# Mutating a minibinder against a HicA family toxin

The target is an addiction module toxin of the HicA family.

Target sequence: MPKLPQVKARELVKVVLRLGFTFRDQSGSHAIYMHPDGRRTTIPIHPAQVIGIGLLTKIIKRDLRVGRDEFIKLLKD

Starting minibinder: SKLAKKIMKKIKKGKKTIKDRKKFLRLAKKLIKQFMKEGPYSEDDLVDILDELIDQMDDEEVDELADFVDKLQ

Computed backbone of the complex, before any changes:
């Protein structure tokens, strides 16, 4: 099983944009991204901030609904 | 790891036997805390444990658990 690397907010934003999400709004220290199909995710605005494993797991599984392998591939492309 | 497998067995038992949402969330937090404090752990094992726990949770419970995990580091 491939290891999930440490992910910064900047890197997560690149992945969600590649998945077709677009920036919609900012709520405090977090940015809201939405997809035309109704998916929504919220990402810290500081680009160098490391995303905690709890938040990252929730984003991948519940917000983006992609497999870990697909996420890692998009992250490294 | 041995600890990850032990924790995973308890999660699967709890998923079958605990129907109260608040009780299951409390168990999830207890097991995560035990896992993260009792020994060295890999992040892959932590992610596998989280994946198993959140399958039966609603979005508010998942948000609460994710925040709990991240505050533990």
């Amino acid at each position: 099983m491939p290891k999930l690397p440490q992910v910064k907010a900047r890197e997560l934003v690149k992945v969600v944009l590649r998945l077709g999400f677009t920036f919609r709004d900012q709520s405090g220290s977090h940015a809201i991204y939405m997809h035309p199909d109704g998916r929504r995710t919220t990402i810290p605005i500081h680009p160098a901030q490391v995303i905690g494993i709890g938040l990252l797991t929730k984003i991948i599984k519940r917000d983006l609904r992609v497999g870990r392998d697909e996420f890692i591939k998009l992250l490294k492309d | 790891s041995k600890l990850a497998k032990k924790i995973m067995k308890k999660i699967k038992k709890g998923k079958k036997t605990i129907k109260d949402r608040k009780k299951f969330l409390r168990l999830a937090k207890k097991l995560i805390k035990q896992f993260m404090k009792e020994g060295p752990y890999s992040e892959d094992d932590l992610v596998d444990i989280l994946d198993e726990l959140i399958d039966q949770m609603d979005d508010e419970e998942v948000d609460e658990l994710a925040d709990f995990v991240d505050k533990l580091q």

All structures and binding changes described here are computed predictions, not experimental observations.

## 1. Asp58Asn

The binder's loop residue Asp58 only grazes target Arg62, so what happens when Asp58Asn removes its charge? Predicted binding is essentially unchanged, and the starting sequence remains the working design. Asn58 is just as peripheral, suggesting that this charge matters little.

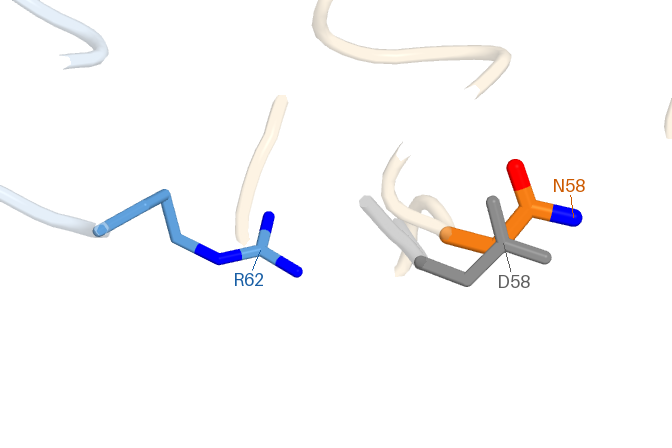
Asp58Asn beside target Arg62, with the old side chain gray, the new one orange and the target blue. These views use one predicted model apiece and draw its polar contacts as dashes; the text goes by what most predictions agree on, which may be fewer bonds.

## 2. Ile54Met and Asp70Asn

In binder helix 3, Ile54 rests on target Lys61 and hydrogen-bonds through its backbone to target Arg62. In helix 4, Asp70 touches target Gly52 and Gly54 and hydrogen-bonds to the target backbone from Ile53 to Leu55. How do Ile54Met and Asp70Asn fare?

The variant is predicted to bind more weakly and is dropped. It has no reliable modelled pose, but neutral asparagine may suit those backbone amides less well than a carboxylate.

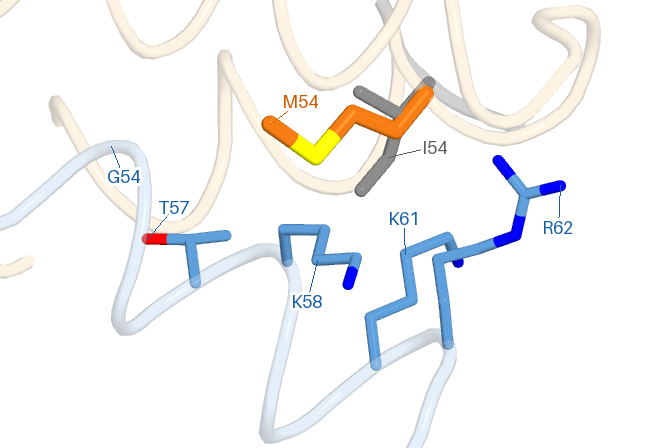
Ile54Met among target Thr57, Lys58, Lys61 and Arg62.

## 3. Glu43Asp and Met57Trp

Glu43 in binder helix 3 leans on target Ile53, while the loop's Met57 makes a backbone hydrogen bond to target Arg62. Do Glu43Asp and Met57Trp make a difference?

Predicted affinity holds steady, and neither is kept. Both contacts survive, the second presumably because it needs no particular side chain. Elsewhere, target Ile53 loses binder Val47 but gains binder Leu50 and Gln73.

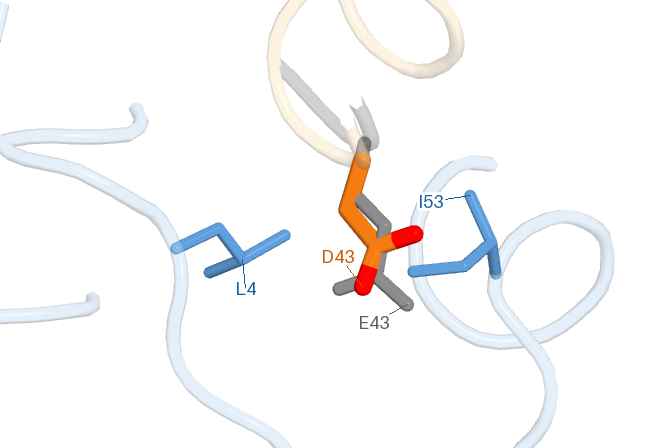
Glu43Asp near target Leu4 and Ile53.

## 4. Asp44Glu and Met57Gln

Asp44 in binder helix 3 touches target Lys3 and hydrogen-bonds to the backbone of target Leu4. What if Asp44Glu accompanies Met57Gln, at the loop's link to target Arg62?

Predicted binding is about the same, so the working design stands. Gln57 keeps the backbone link. Glu44 still meets Lys3 but loses the Leu4 bond, which therefore seems dispensable.

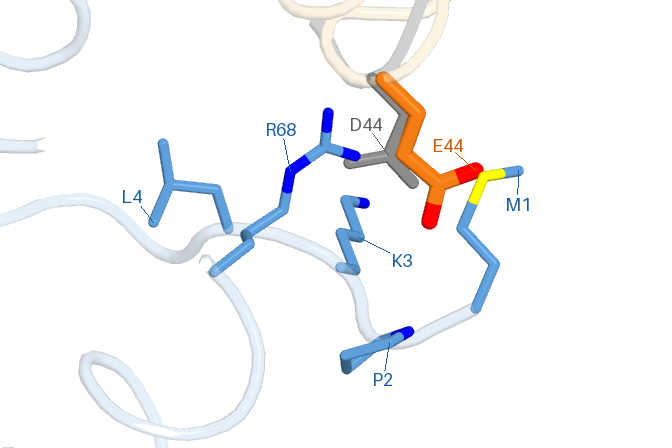
Asp44Glu with target Lys3, Leu4 and Arg68.

## 5. Asp58Ser and Val62Ala

Binder Asp58 skims target Arg62, and Val62 in helix 4 presses against target Lys58 and Arg62. What comes of shrinking both, with Asp58Ser and Val62Ala?

Predicted binding is improved, and both enter the working design. Ser58 and Ala62 only brush the same partners, and binder Asp44 loses its bond to target Leu4. The contacts do not explain the gain.

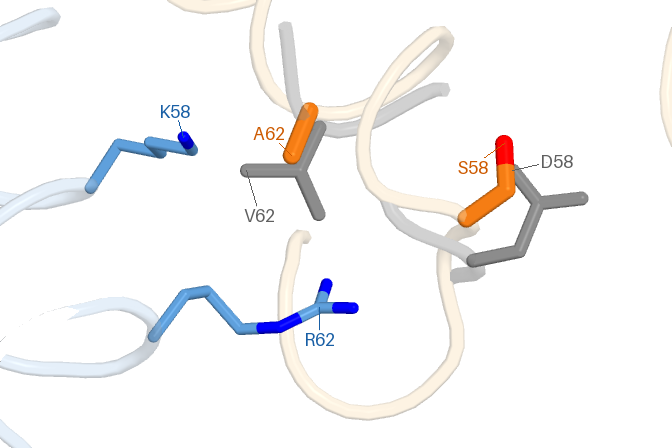
Val62Ala and Asp58Ser beside target Lys58 and Arg62.

## 6. Gly14Ala and Glu60Asp

Neither Gly14 in binder helix 1 nor Glu60 in helix 4 consistently reaches the target. Can Gly14Ala and Glu60Asp act from a distance?

Predicted affinity stays level, and the pair is set aside. Binder Asp59 gains a salt bridge to target Lys58 but also approaches the like-charged target Asp63, effects that may cancel.

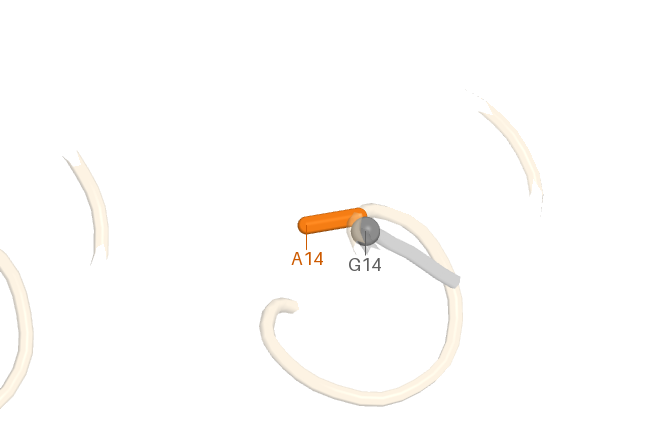
Gly14Ala, with no target residue close enough to draw.

## 7. Asp44Val and Ala66Asp

Binder Asp44 now touches target Lys3 and pairs with target Arg68, while Ala66 in helix 4 lies against target Gly54. Where do Asp44Val and Ala66Asp lead?

Predicted affinity decreases sharply, and both are discarded. No dependable pose emerges. Valine cannot form the salt bridge, and burying a charge against Gly54 could be costly, but the two effects are not separated.

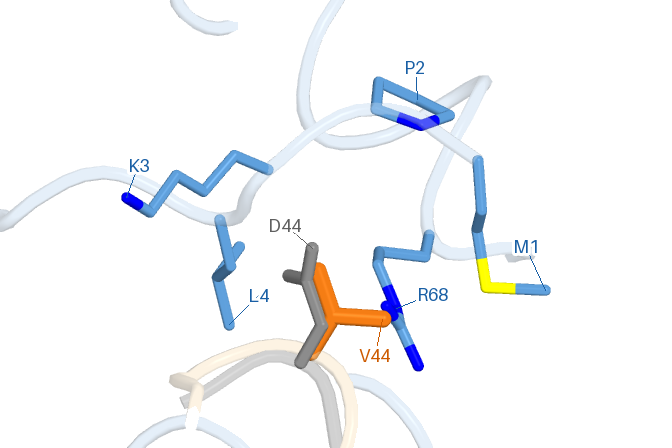
Asp44Val, overlaid on the earlier pose, near target Lys3, Leu4 and Arg68.

## 8. Ile54Ala and Asp70Asn

The binder's Ile54 side chain now lies across target Lys58 and Lys61, and its Asp70 still holds the target backbone from Ile53 to Leu55. How does Ile54Ala combine with Asp70Asn?

This variant greatly underperforms in silico and is rejected. Its placement is uncertain, but it probably gives up nonpolar packing and weakens the backbone hydrogen bonds at once.

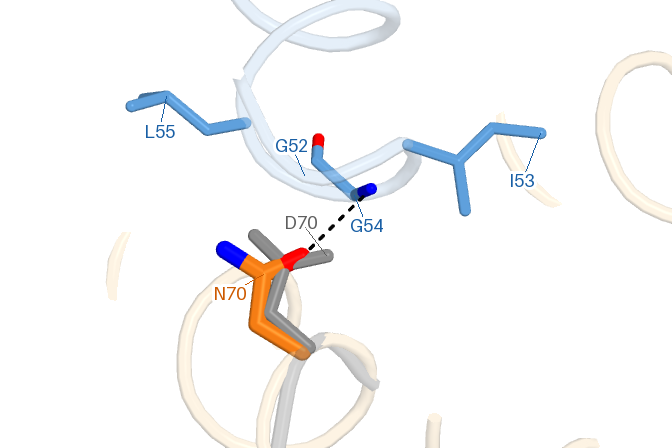
Asp70Asn beside target Gly52, Ile53, Gly54 and Leu55.

## 9. Ala62Val and Val69Phe

In binder helix 4, Ala62 brushes target Lys58 and Arg62, and Val69 sits on target Gly54. What follows from Ala62Val with Val69Phe?

Predicted binding is strongly reduced, so neither stays. The complex cannot be modelled with confidence. Because the starting design accommodates Val62, the likelier cause is Phe69, whose ring may not fit so near the target backbone.

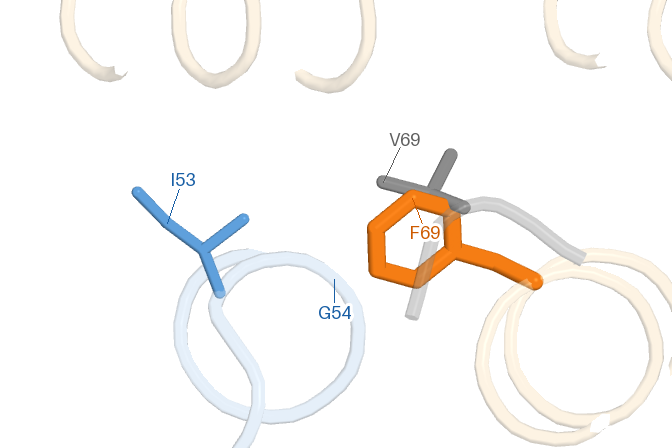
Val69Phe next to target Ile53 and Gly54.

## 10. Ile54Glu and Asp63Gly

Binder Ile54 contacts target Lys58 and Lys61, and Asp63 in binder helix 4 forms a salt bridge with that same Lys58. Does this basic patch welcome Ile54Glu with Asp63Gly?

The pair is predicted to bind far more weakly and is abandoned. Without a trustworthy pose, the reasons are tentative: glutamate offers the lysine stems less nonpolar surface, while glycine removes a salt bridge and may loosen the helix.

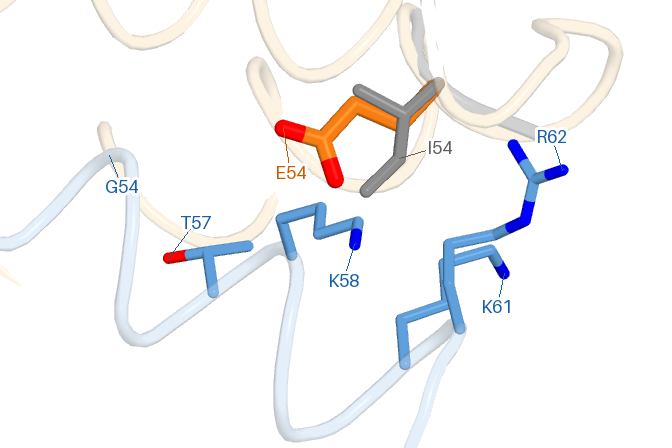
Ile54Glu, overlaid on the earlier pose, among target Lys58, Lys61 and Arg62.

## 11. Ile54Phe

What about Ile54Phe alone, placing a ring where isoleucine meets target Lys58 and Lys61? Predicted affinity increases, and Phe54 joins the working design. It lies against target Thr57, Lys58 and Arg62 and retains the backbone bond to Arg62. Lysine and arginine have long hydrocarbon stems beneath their charges, and a broad ring probably covers these better.

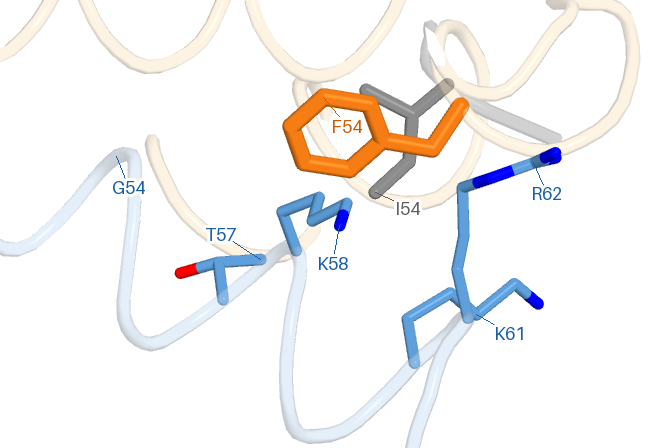
Ile54Phe among target Thr57, Lys58, Lys61 and Arg62.

## 12. Asp44Phe and Asp48Glu

Binder Asp44 now only skirts the target's Met1 to Leu4 and Arg68, whereas Asp48, also in binder helix 3, forms a salt bridge with Arg68. How do Asp44Phe and Asp48Glu perform?

Predicted binding is reduced, and the working design stays. Phe44 finds target Met1, but Glu48 makes no lasting contact, and binder Val47 also parts from Arg68. Releasing that arginine plausibly explains the decline.

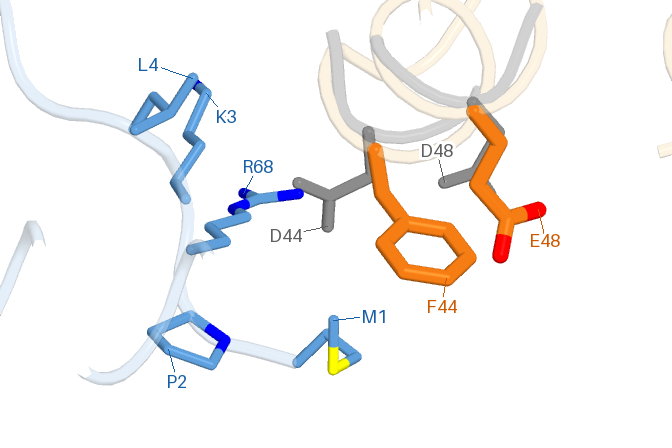
Asp44Phe and Asp48Glu with target Met1, Leu4 and Arg68.

## 13. Asp44Trp and Asp59Glu

With binder Asp44 loosely beside the target's N-terminus, and Asp59 in helix 4 paired with target Arg62, what do Asp44Trp and Asp59Glu bring?

There is no clear change in predicted affinity, and neither is adopted. Trp44 contacts target Met1, Leu4, Arg68 and Ile72 and hydrogen-bonds to the backbone of target Pro2. Glu59 bridges target Lys58 and Arg62 but nears target Asp63, where repulsion may offset the added contacts.

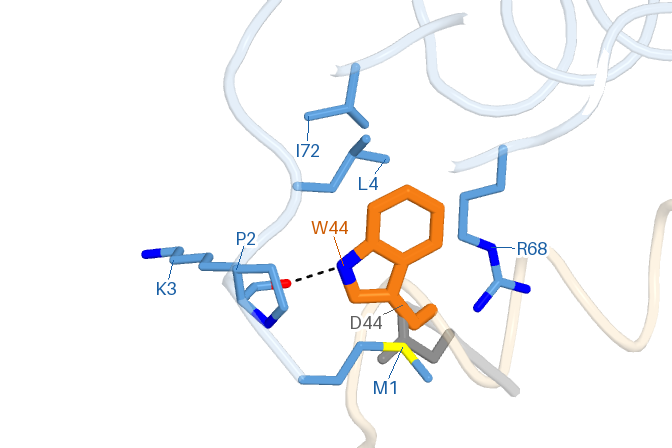
Asp44Trp with target Met1, Pro2, Leu4, Arg68 and Ile72.

## 14. Lys23Ala, Val47Ala and Asp51Ser

Lys23 in binder helix 2 has no regular target partner. In helix 3, Val47 rests on target Ile53 and Arg68, and Asp51 grazes target Thr57 and Lys61. What is the effect of Lys23Ala, Val47Ala and Asp51Ser?

The variant is predicted to bind more tightly and becomes the working design. Ala23 stays off the interface, Ala47 and Ser51 touch it lightly, and binder Asp44 regains its bond to target Leu4. These contacts give no clear explanation, and no single mutation can be credited.

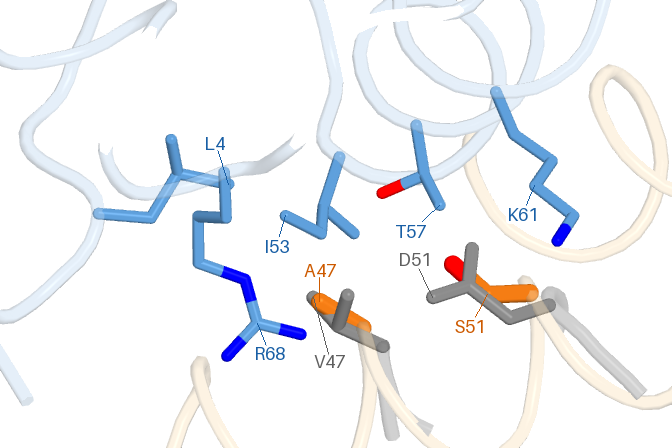
Val47Ala and Asp51Ser facing target Ile53, Thr57, Lys61 and Arg68.

## 15. Glu43Phe, Leu46Arg and Asp48Glu

Along binder helix 3, Glu43 brushes target Ile53, Leu46 nestles against it, and Asp48 pairs with target Arg68. How does the design respond to Glu43Phe, Leu46Arg and Asp48Glu?

Predicted affinity decreases steeply, and all three are dropped. Phe43 reaches target Leu4 and Ile53, Arg46 stays on Ile53, and Glu48 again loses the salt bridge. That loss and a charge beside nonpolar Ile53 may both contribute.

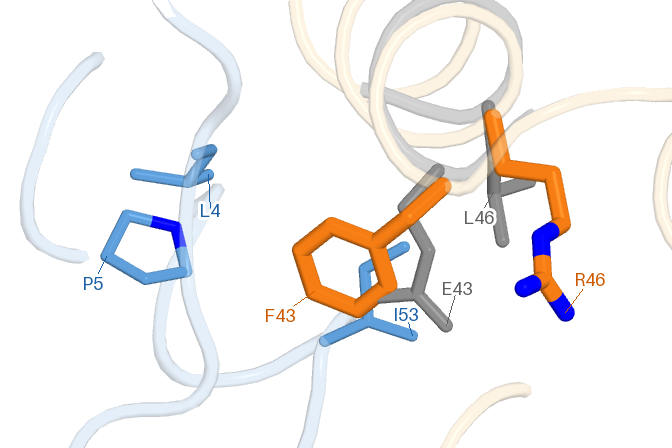
Glu43Phe and Leu46Arg near target Leu4, Pro5 and Ile53.

## 16. Ala47Tyr and Ala66Gln

Binder Ala47 hardly reaches target Leu4, Ile53, Thr57 and Arg68, while binder Ala66 covers target Gly54. Is there room for Ala47Tyr and Ala66Gln?

Predicted binding is roughly unchanged, and the pair is not retained. Tyr47 contacts target Leu4, Thr57, Ile60 and Arg68, while Gln66 touches target Gly54 and Leu55 and hydrogen-bonds to target Lys58. Both seem to fit, though the cost of burying polar groups may cancel any benefit.

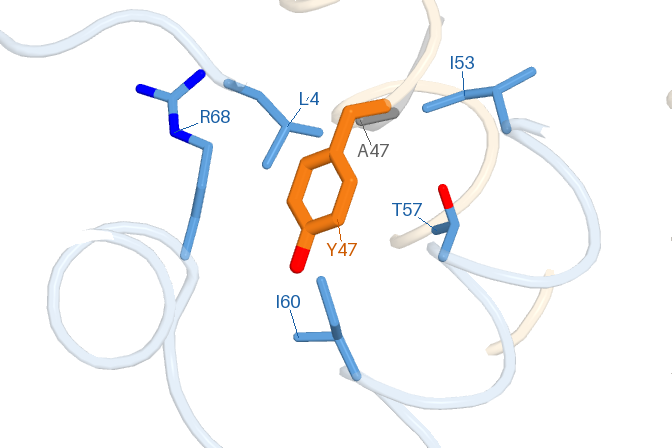
Ala47Tyr among target Leu4, Thr57, Ile60 and Arg68.

## 17. Leu27Phe and Glu43Ala

Leu27 in binder helix 2 makes no sustained target contact, and Glu43 in helix 3 just reaches target Ile53. Do Leu27Phe and Glu43Ala matter?

Together they outperform the working design in silico and are kept. Phe27 remains off the interface, and Ala43 only skims target Leu4 and Ile53, so the contacts leave the improvement unexplained.

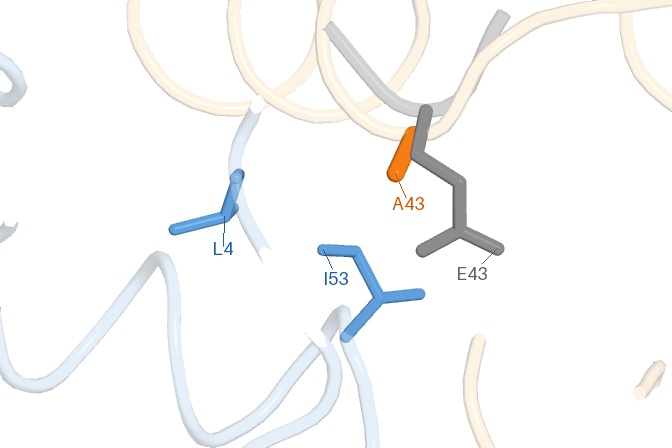
Glu43Ala near target Leu4 and Ile53.

## What the predictions favor

The best design carries Lys23Ala, Leu27Phe, Glu43Ala, Val47Ala, Asp51Ser, Ile54Phe, Asp58Ser and Val62Ala. It is predicted to bind far more tightly than the start, with a confidently modelled interface.

Final sequence: SKLAKKIMKKIKKGKKTIKDRKAFLRFAKKLIKQFMKEGPYSADDLADILSELFDQMSDEEADELADFVDKLQ

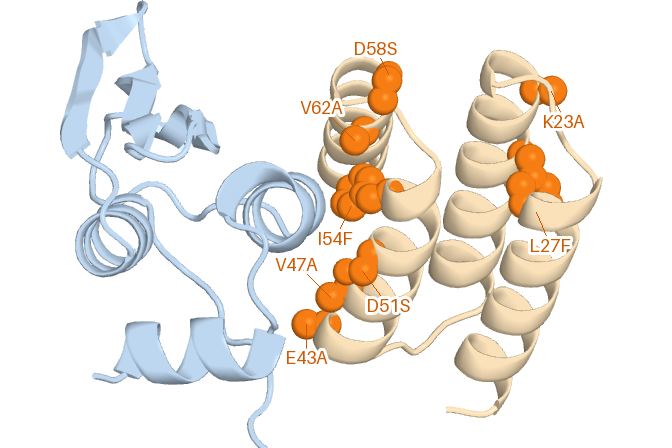
The final complex, with the target pale blue, the binder pale orange and side chains that differ from the start as orange spheres.

The predictions favor nonpolar packing surrounded by acidic residues. Phenylalanine at binder position 54, against the target's Thr57 and basic side chains, is the only improvement traced to one mutation. Binder Leu46 and Leu50 cover target Ile53 and Thr57, while binder Ala66 and Val69 meet target Gly54. Binder aspartates supply the salt bridges: 44 and 48 to target Arg68, 55 to Lys61, 59 to Arg62 and 63 to Lys58. Binder Asp70 holds the target backbone from Ile53 to Leu55.

Small side chains suffice at binder positions 43, 47, 51, 58 and 62, and extra contacts alone do not ensure higher predicted affinity. The predictions argue against Asn70, Glu48, Phe69, Arg46, Asp66, and alanine or glutamate at position 54 of the binder, although each is tested only alongside other mutations.